# Fitting a nanobody to a PqqD family protein

How does a binder grip a surface where exposed strand backbone lies beside a glutamate-rich helix? Polar groups need partners to replace the water they lose, while nonpolar side chains need room to pack. This site belongs to a PqqD family protein from an Elusimicrobiota bacterium, and the binder is a 115-residue nanobody. All structures and binding outcomes here are computed from modelled interfaces, not measured.

Target: MRYKLNPHLAYRKIGEFLYAVDSKTSMLHKFNETAEIIFECIEKGYDIDKIVKKIVSEYEIEENVVRTDVEEIIEEMLEKNIIEIEK

Starting nanobody: QVQLQESGGGLVQAGGSLRLSCAASGSIFRKNSRTWYRQAPGKQREWVATMDYRGGTNYASSVEGRFTLSRDNAKNTVYLQMNSLKPEDTAVYYCNLRTPAFDYWGQGTQVTVSS

In silico complex, binder last:
């Protein structure tokens, strides 16, 4: 499965943290560290399998645990309209 | 927007008790955890306790047996019951709400334990 950023998403880094504006509510969301990595991977055009491999290599965590965490992060990003499914 | 409001801090004598509240409002992803941190002047912020979205709890060894997490889902509030308080528990207590993708922080509530 491949994703893309919502083309209307406003986002920027302030200090060491990434923030995004919810396109429906104009709310600000402060990304946690793992979600920022995933966001940047999606921006670079990674599919889910490549995202999982990158996280596994950086955190030394079992792949099935990482995949579950990545899927939950993506689920929230989809619900918040941060990302969209690319077809 | 998600907002966290800590309350329940104050001045208490050693051996006393306080209950802190962390109320969350706004559009919050259901799979969220609530964590208490504390920071004393001149010290690094310290993890205190976490409640996961299923209600499982974990505590720092320094507070286990004295502090208890609970929650009220209708009010979207997590409580930290602090018993047998000691002067070393003196700190600003911060609530963190963590979803899979995002972090939210409250402004903190002061707890002061006098000897």
């Amino acid at each position: 499965m491949r994703y893309k950023l919502n083309p209307h998403l406003a986002y920027r880094k302030i200090g060491e943290f990434l923030y995004a504006v919810d396109s429906k509510t104009s709310m600000l969301h402060k990304f946690n560290e793992t979600a920022e990595i995933i966001f940047e991977c999606i921006e670079k055009g990674y599919d889910i399998d490549k995202i999982v491999k990158k996280i596994v290599s950086e955190y030394e965590i079992e792949e099935n645990v990482v995949r579950t965490d990545v899927e939950e992060i993506i689920e929230e990003m989809l619900e918040k309209n941060i990302i969209e499914i690319e077809k | 927007q998600v907002q966290l409001q800590e309350s329940g801090g104050g001045l208490v004598q050693a051996g006393g008790s306080l209950r802190l509240s962390c109320a969350a409002s706004g559009s919050i992803f259901r799979k969220n955890s609530r964590t208490w941190y504390r920071q004393a002047p001149g010290k690094q912020r310290e993890w205190v306790a976490t409640m996961d979205y299923r209600g499982g709890t974990n505590y720092a060894s320094s507070v286990e047996g004295r502090f208890t997490l609970s929650r009220d889902n209708a009010k979207n509030t997590v409580y930290l019951q602090m018993n047998s308080l000691k002067p070393e528990d003196t700190a600003v207590y911060y609530c963190n709400l963590r979803t899979p993708a995002f972090d939210y922080w409250g402004q903190g509530t002061q707890v002061t334990v006098s000897s």

Numbering runs sequentially along each chain, without an antibody scheme. Initially, the binder's CDR3 loop spans target H29 to N32 and the helix bearing E72, E76 and K80, which CDR1 also touches. Each round modifies the running best and is compared with it.

## Round 1

Problem. What does D103Q+Y104N do in CDR3?

Solution. Predicted binding is improved, and the pair enters the running best. Binder Q103 keeps aspartate's backbone pairing with target K30, adds packing there and hydrogen-bonds to target N32. Binder F102 also gains a backbone hydrogen bond to N32. However, N104 loses tyrosine's hydrogen bond to target H29, and binder Q1 leaves target M27. Glutamine's longer reach and hydrogen-donating amide may help, but neither substitution is isolated.

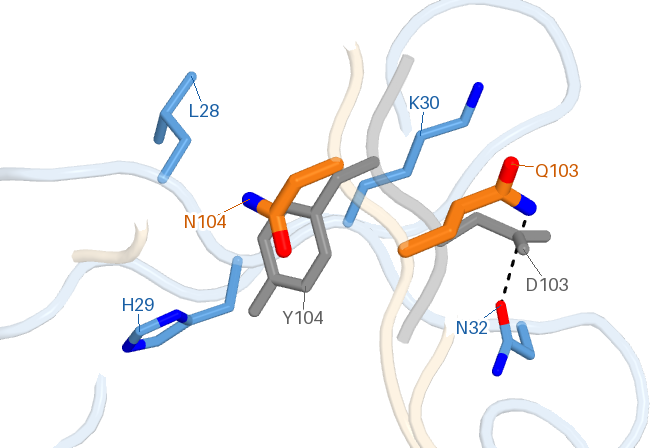
D103Q+Y104N near target L28, H29, K30 and N32, with old side chains gray, new ones orange and target residues blue. In every panel, a dashed line is a polar contact in that particular model; the discussion ignores those that don't recur across predictions.

## Round 2

Problem. How does S27K fare in CDR1?

Solution. It underperforms in silico and is dropped. Lysine retains serine's backbone hydrogen bond to target K80 and adds packing on target E79, while binder F102 gains contact with K80. These additions do not explain the loss, though placing a positive charge near K80 could carry a cost.

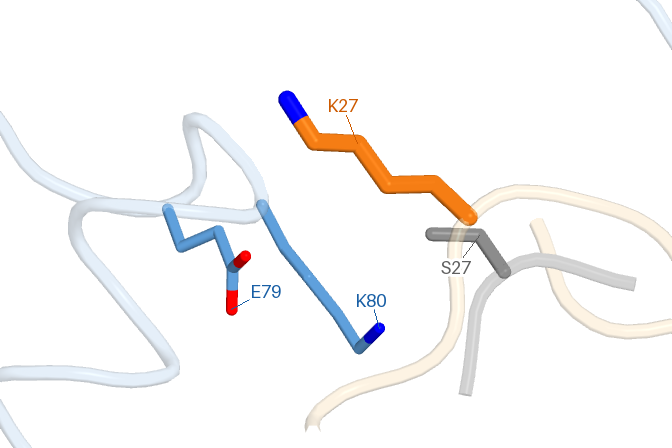
S27K beside target E79 and K80.

## Round 3

Problem. What follows from A101I+F102I in CDR3?

Solution. Predicted binding is greatly reduced, and both are discarded. Binder A101 pairs its backbone with target N32 and sits against E76, while binder F102 rests on target H29, F31 and I82. The variant cannot be placed reliably. Branched isoleucines may fit this stretch poorly, though either could be responsible.

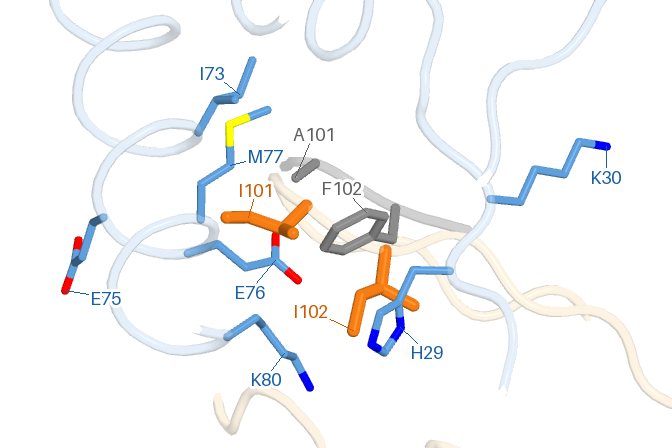
A101I+F102I overlaid on the earlier pose, near target H29, K30, I73, E76 and K80.

## Round 4

Problem. How does F102Y alone compare?

Solution. It comes out far behind in the prediction, so phenylalanine stays. Tyrosine adds only a hydroxyl to the ring lying against target H29, F31 and I82, yet no dependable complex emerges. That partly nonpolar patch may lack space or a partner for the hydroxyl.

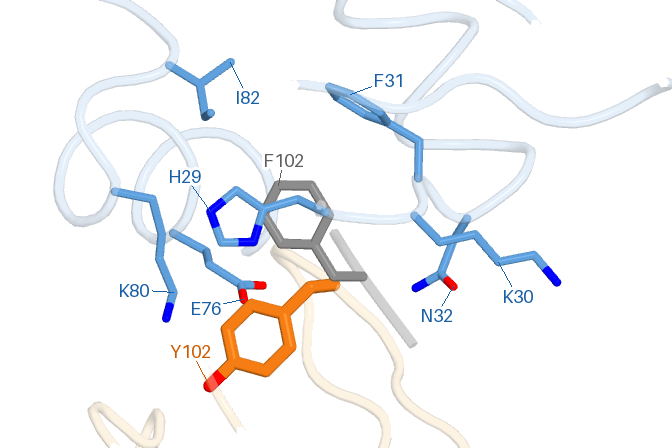
F102Y on the earlier pose, with target H29, F31, K80 and I82.

## Round 5

Problem. What happens with F29M+T99S, spanning CDR1 and CDR3?

Solution. The predicted effect is strongly negative, and neither is kept. Binder F29 lies along target E75, E76 and E79. Binder T99 hydrogen-bonds to target E76 and, through its backbone, N32. Serine preserves the hydroxyl but lacks a methyl that may steady the loop. With the pose uncertain and methionine also introduced, the cause remains open.

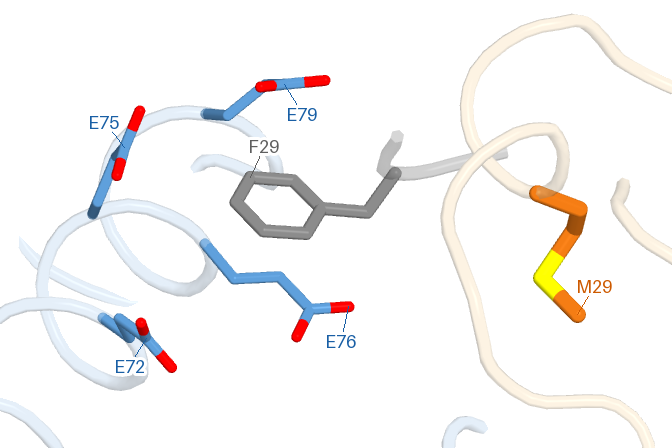
F29M placed on the earlier pose, beside target E72, E75, E76 and E79.

## Round 6

Problem. What is the effect of T99Y in CDR3?

Solution. It underperforms badly in silico and is set aside, with no trustworthy binding geometry. Tyrosine also has a hydroxyl, but holds it much farther from the backbone. It probably cannot reproduce threonine's short-range hydrogen bond to target E76.

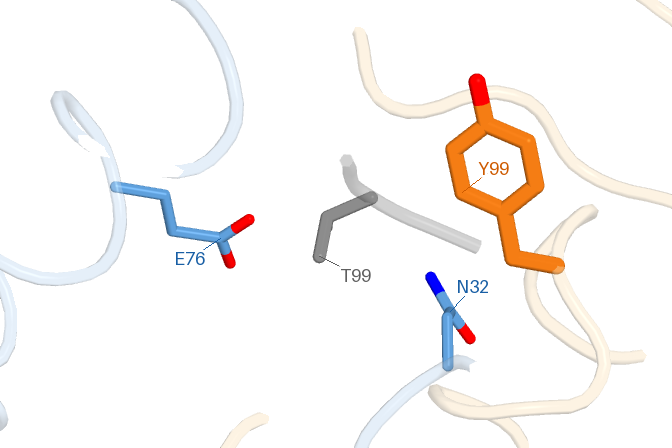
T99Y superposed on the earlier pose, with target N32 and E76.

## Round 7

Problem. How does F29E+P100L, in CDR1 and CDR3, perform?

Solution. Predicted binding is reduced, leaving the running best in place. Binder E29 trades phenylalanine's broad packing for contact with target E76 and brings negative charge near E76 and E79. Binder L100 keeps proline's contacts with target N32, E72 and I73, adding D69 packing and a backbone hydrogen bond to E76. Binder A101 gains contact with I73, but S27 loses its bond to target K80 and T99 its packing on E76. Repulsion is a plausible cause, although losing proline's rigidity could also matter.

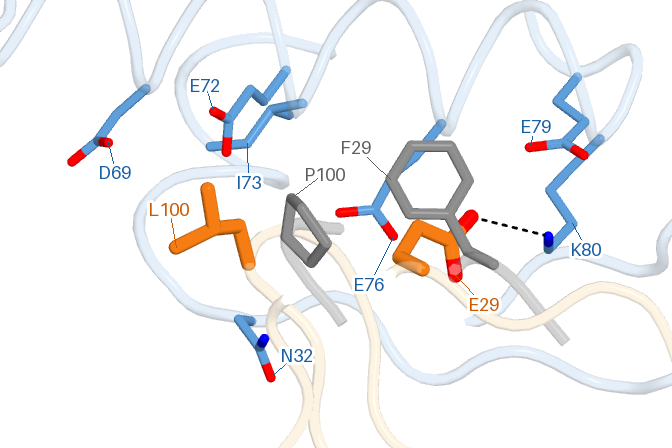
F29E+P100L among target N32, D69, E72, I73, E76 and E79.

## Round 8

Problem. What does A101F alone do in CDR3?

Solution. The variant falls far behind in the prediction and is not retained. Alanine sits where the loop hydrogen-bonds to both target N32 and E76. A phenyl ring probably crowds this junction, which would explain why the modelling finds no convincing placement.

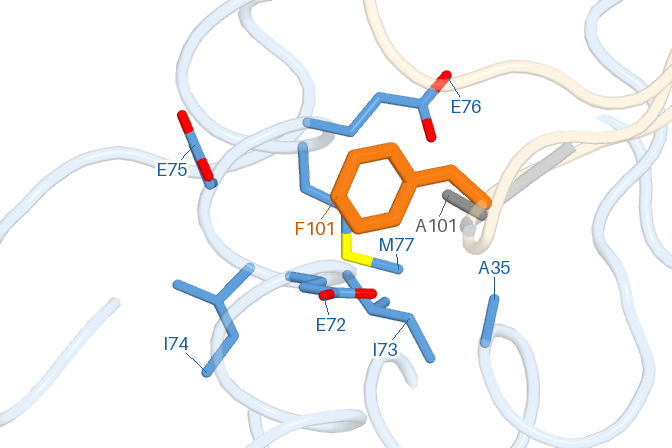
A101F on the earlier pose, near target A35, I73, E76 and M77.

## Round 9

Problem. How does F102H fare in CDR3?

Solution. Predicted binding drops sharply, and the substitution is dropped with its pose unresolved. Histidine is aromatic but smaller and more polar than phenylalanine. It may cover target H29, F31 and I82 less well while costing more to remove from water.

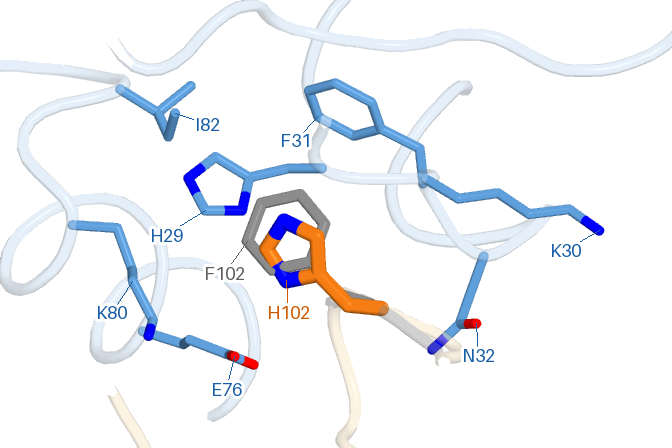
F102H overlaid on the earlier pose, with target H29, F31, K80 and I82.

## Round 10

Problem. What results from T99Y+A101Y in CDR3?

Solution. The pair heavily underperforms in silico and is discarded. Large rings replace the compact residues that engage target N32 and E76, and no reliable interface forms in the model. T99Y already does this alone, so the result says little about Y101 beyond its failure to compensate.

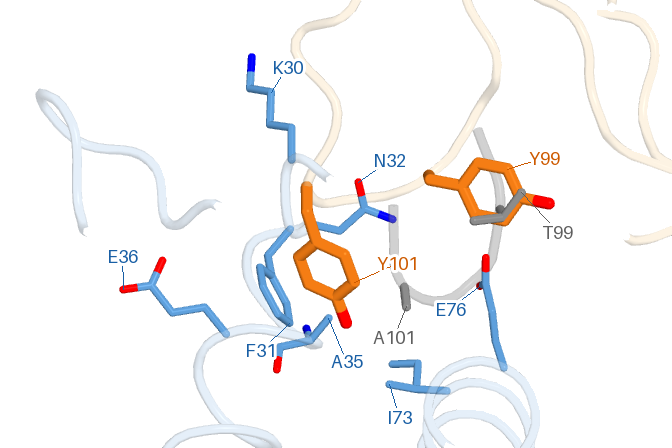
T99Y+A101Y on the earlier pose, near target F31, N32, A35, I73 and E76.

## Round 11

Problem. What does F29G+N58I do in CDR1 and CDR2?

Solution. It comes out ahead in the prediction and becomes the running best. Glycine gives up phenylalanine's packing on target E75, E76 and E79, but binder R30 now lies against E75 and E76, and binder Q1 regains target M27. The binder loses the S27 bond to target K80, T99 packing on E76 and the F102 backbone bond to N32.

Glycine may let CDR1 bring its arginine toward the acidic helix. Binder position 58 has no persistent target contact before or after, but an indirect contribution cannot be excluded.

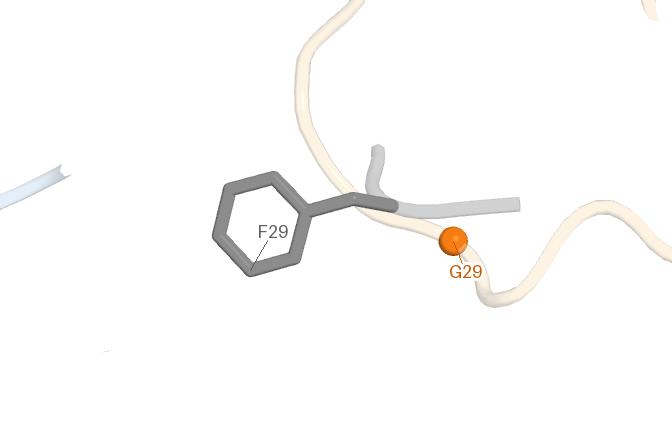
F29G with the old binder laid onto the new pose, and no target residue close enough to draw.

## Round 12

Problem. How does T99R compare in CDR3?

Solution. The predicted effect is strongly negative, so threonine remains. Arginine could in principle pair with the target's glutamates, yet the variant has no credible docking arrangement. As with tyrosine, a long side chain seems a poor replacement for threonine's close hydrogen bond to target E76.

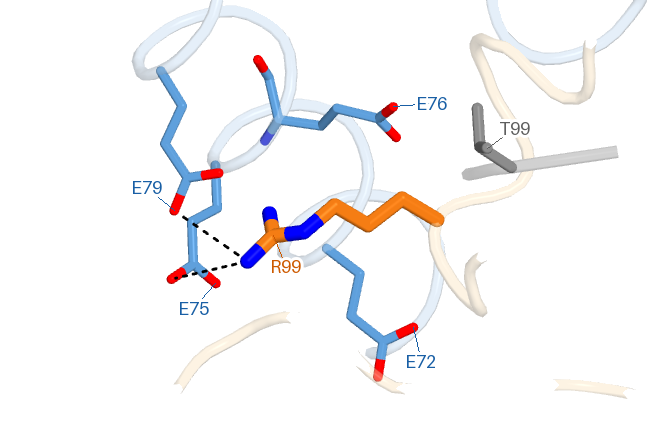
T99R beside target E72, E75, E76 and E79.

## Round 13

Problem. What follows from T99L+P100W in CDR3?

Solution. Predicted binding is greatly reduced, and neither carries forward. Leucine lacks the hydroxyl that bonds to target E76, while tryptophan is much bulkier than the proline resting on target E72 and I73. Either could account for the uncertain pose.

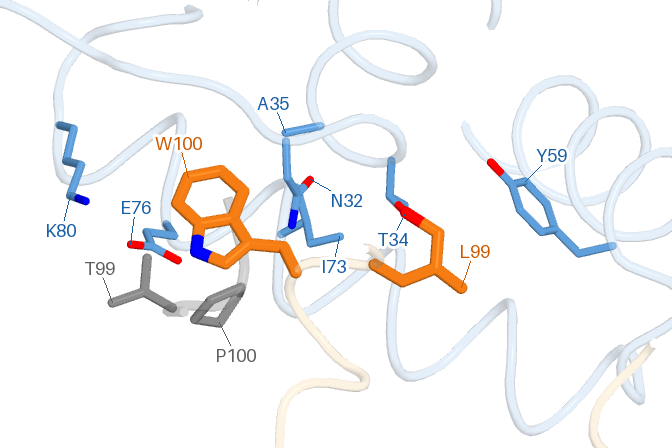
T99L+P100W near target N32, T34, I73 and E76.

## Round 14

Problem. What happens with P100S+F102L in CDR3?

Solution. The pair lands far behind in the prediction and is set aside, without a dependable complex. Serine removes the proline ring packed on target E72 and I73. Leucine removes the flat surface now touching target H29, K30, F31, E76 and K80. A looser loop and poorer packing are both possible, and cannot be separated here.

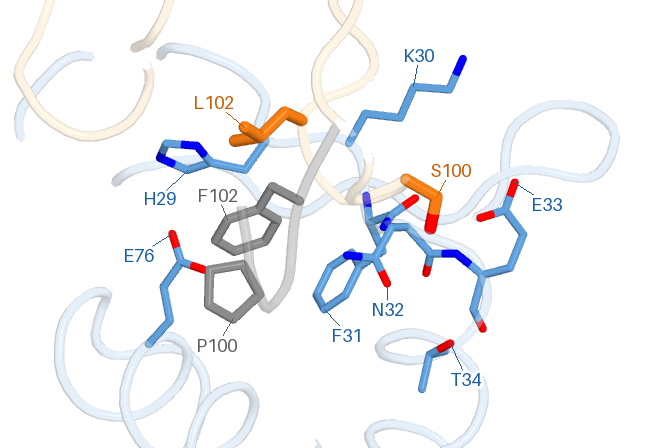
P100S+F102L superposed on the earlier pose, with target H29, F31, N32 and E76.

## Round 15

Problem. How does A101V+Q103D perform in CDR3?

Solution. It underperforms by a wide margin in silico and is dropped, its placement unclear. Valine adds branching beside target N32 and E76. Aspartate removes the glutamine amide that now hydrogen-bonds to the target F31 backbone. Since the starting complex accommodates D103, suspicion falls more on valine, though this round does not isolate it.

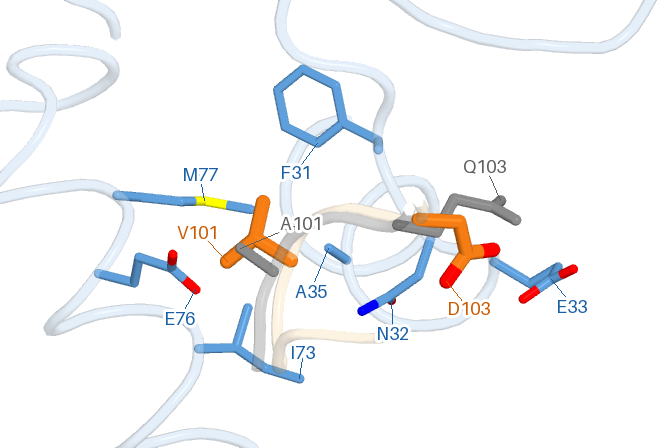
A101V+Q103D on the earlier pose, near target F31, N32, I73 and E76.

## Round 16

Problem. What is the effect of F102W in CDR3?

Solution. Predicted binding falls steeply, and phenylalanine is retained. Tryptophan offers more aromatic surface but yields no reliable pose. Together with tyrosine and histidine, it suggests that the space between target H29, F31 and K80 selects for both shape and low polarity.

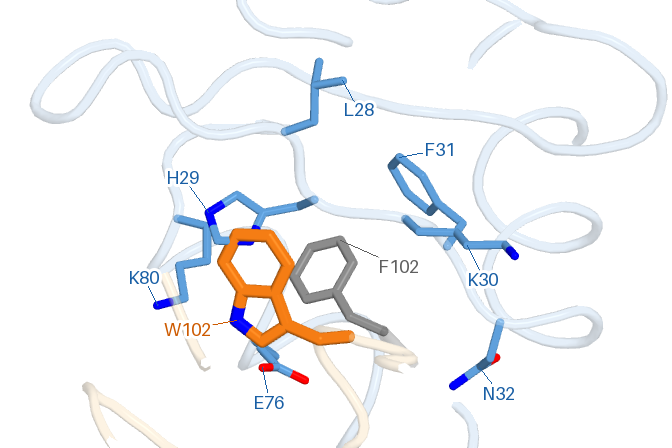
F102W overlaid on the earlier pose, with target H29, F31, E76 and K80.

## Round 17

Problem. What does G29H do in CDR1?

Solution. It outperforms the running best in silico and is kept. Binder H29 packs on target E76, where glycine makes no lasting contact, and binder Q1 gains a hydrogen bond to the target L28 backbone. Binder R30 loses its packing on target E75 and E76 and its salt bridge with E79. A polar ring may suit this acidic surface, though the contacts alone do not show why the trade pays.

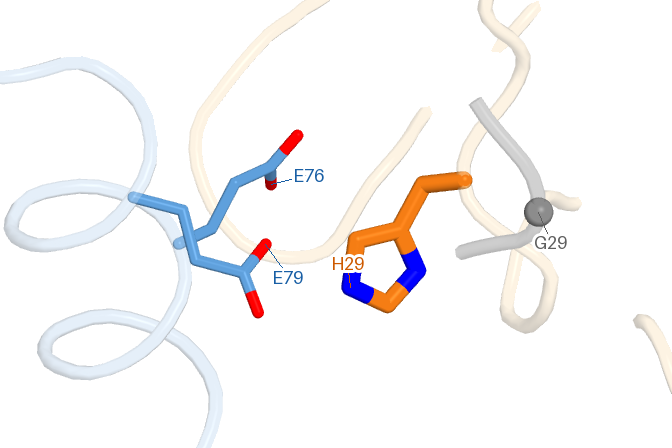
G29H beside target E76 and E79.

## What this target wants

The overall best carries F29H+N58I+D103Q+Y104N. It comes out far ahead of the starting nanobody in the prediction, with a confidently modelled interface.

Final nanobody: QVQLQESGGGLVQAGGSLRLSCAASGSIHRKNSRTWYRQAPGKQREWVATMDYRGGTIYASSVEGRFTLSRDNAKNTVYLQMNSLKPEDTAVYYCNLRTPAFQNWGQGTQVTVSS

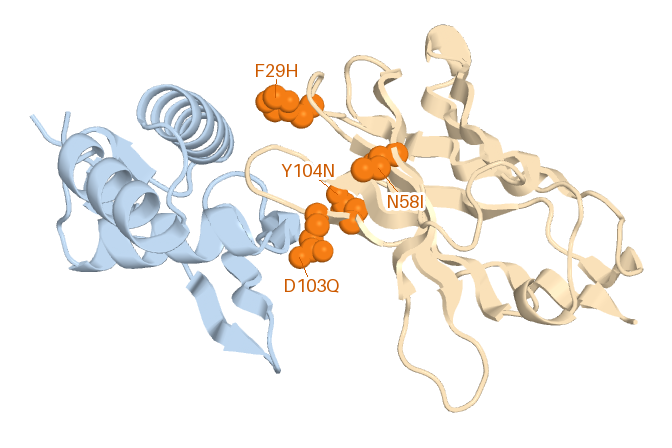
The whole final complex, with the target pale blue, the binder pale orange and side chains that differ from the start as orange spheres.

The predictions favor preserving binder positions 99 to 103, whose backbone hydrogen-bonds to target K30, N32 and E76. They favor threonine at 99 for its close bond to E76, proline at 100 against E72 and I73, small alanine at 101, and phenylalanine at 102 over H29 and F31. The evidence for proline comes only from paired substitutions, as does that for glutamine at 103, whose amide reaches the target F31 backbone.

Around this core, binder K31 and R98 form salt bridges with target E72 and E33, though neither is varied. Binder position 29 is more adaptable, with histidine preferred to glycine beside target E76.

The predictions argue against long side chains at binder position 99, bulk at 101, other aromatic rings at 102, lysine at 27 and, more tentatively, negative charge at 29.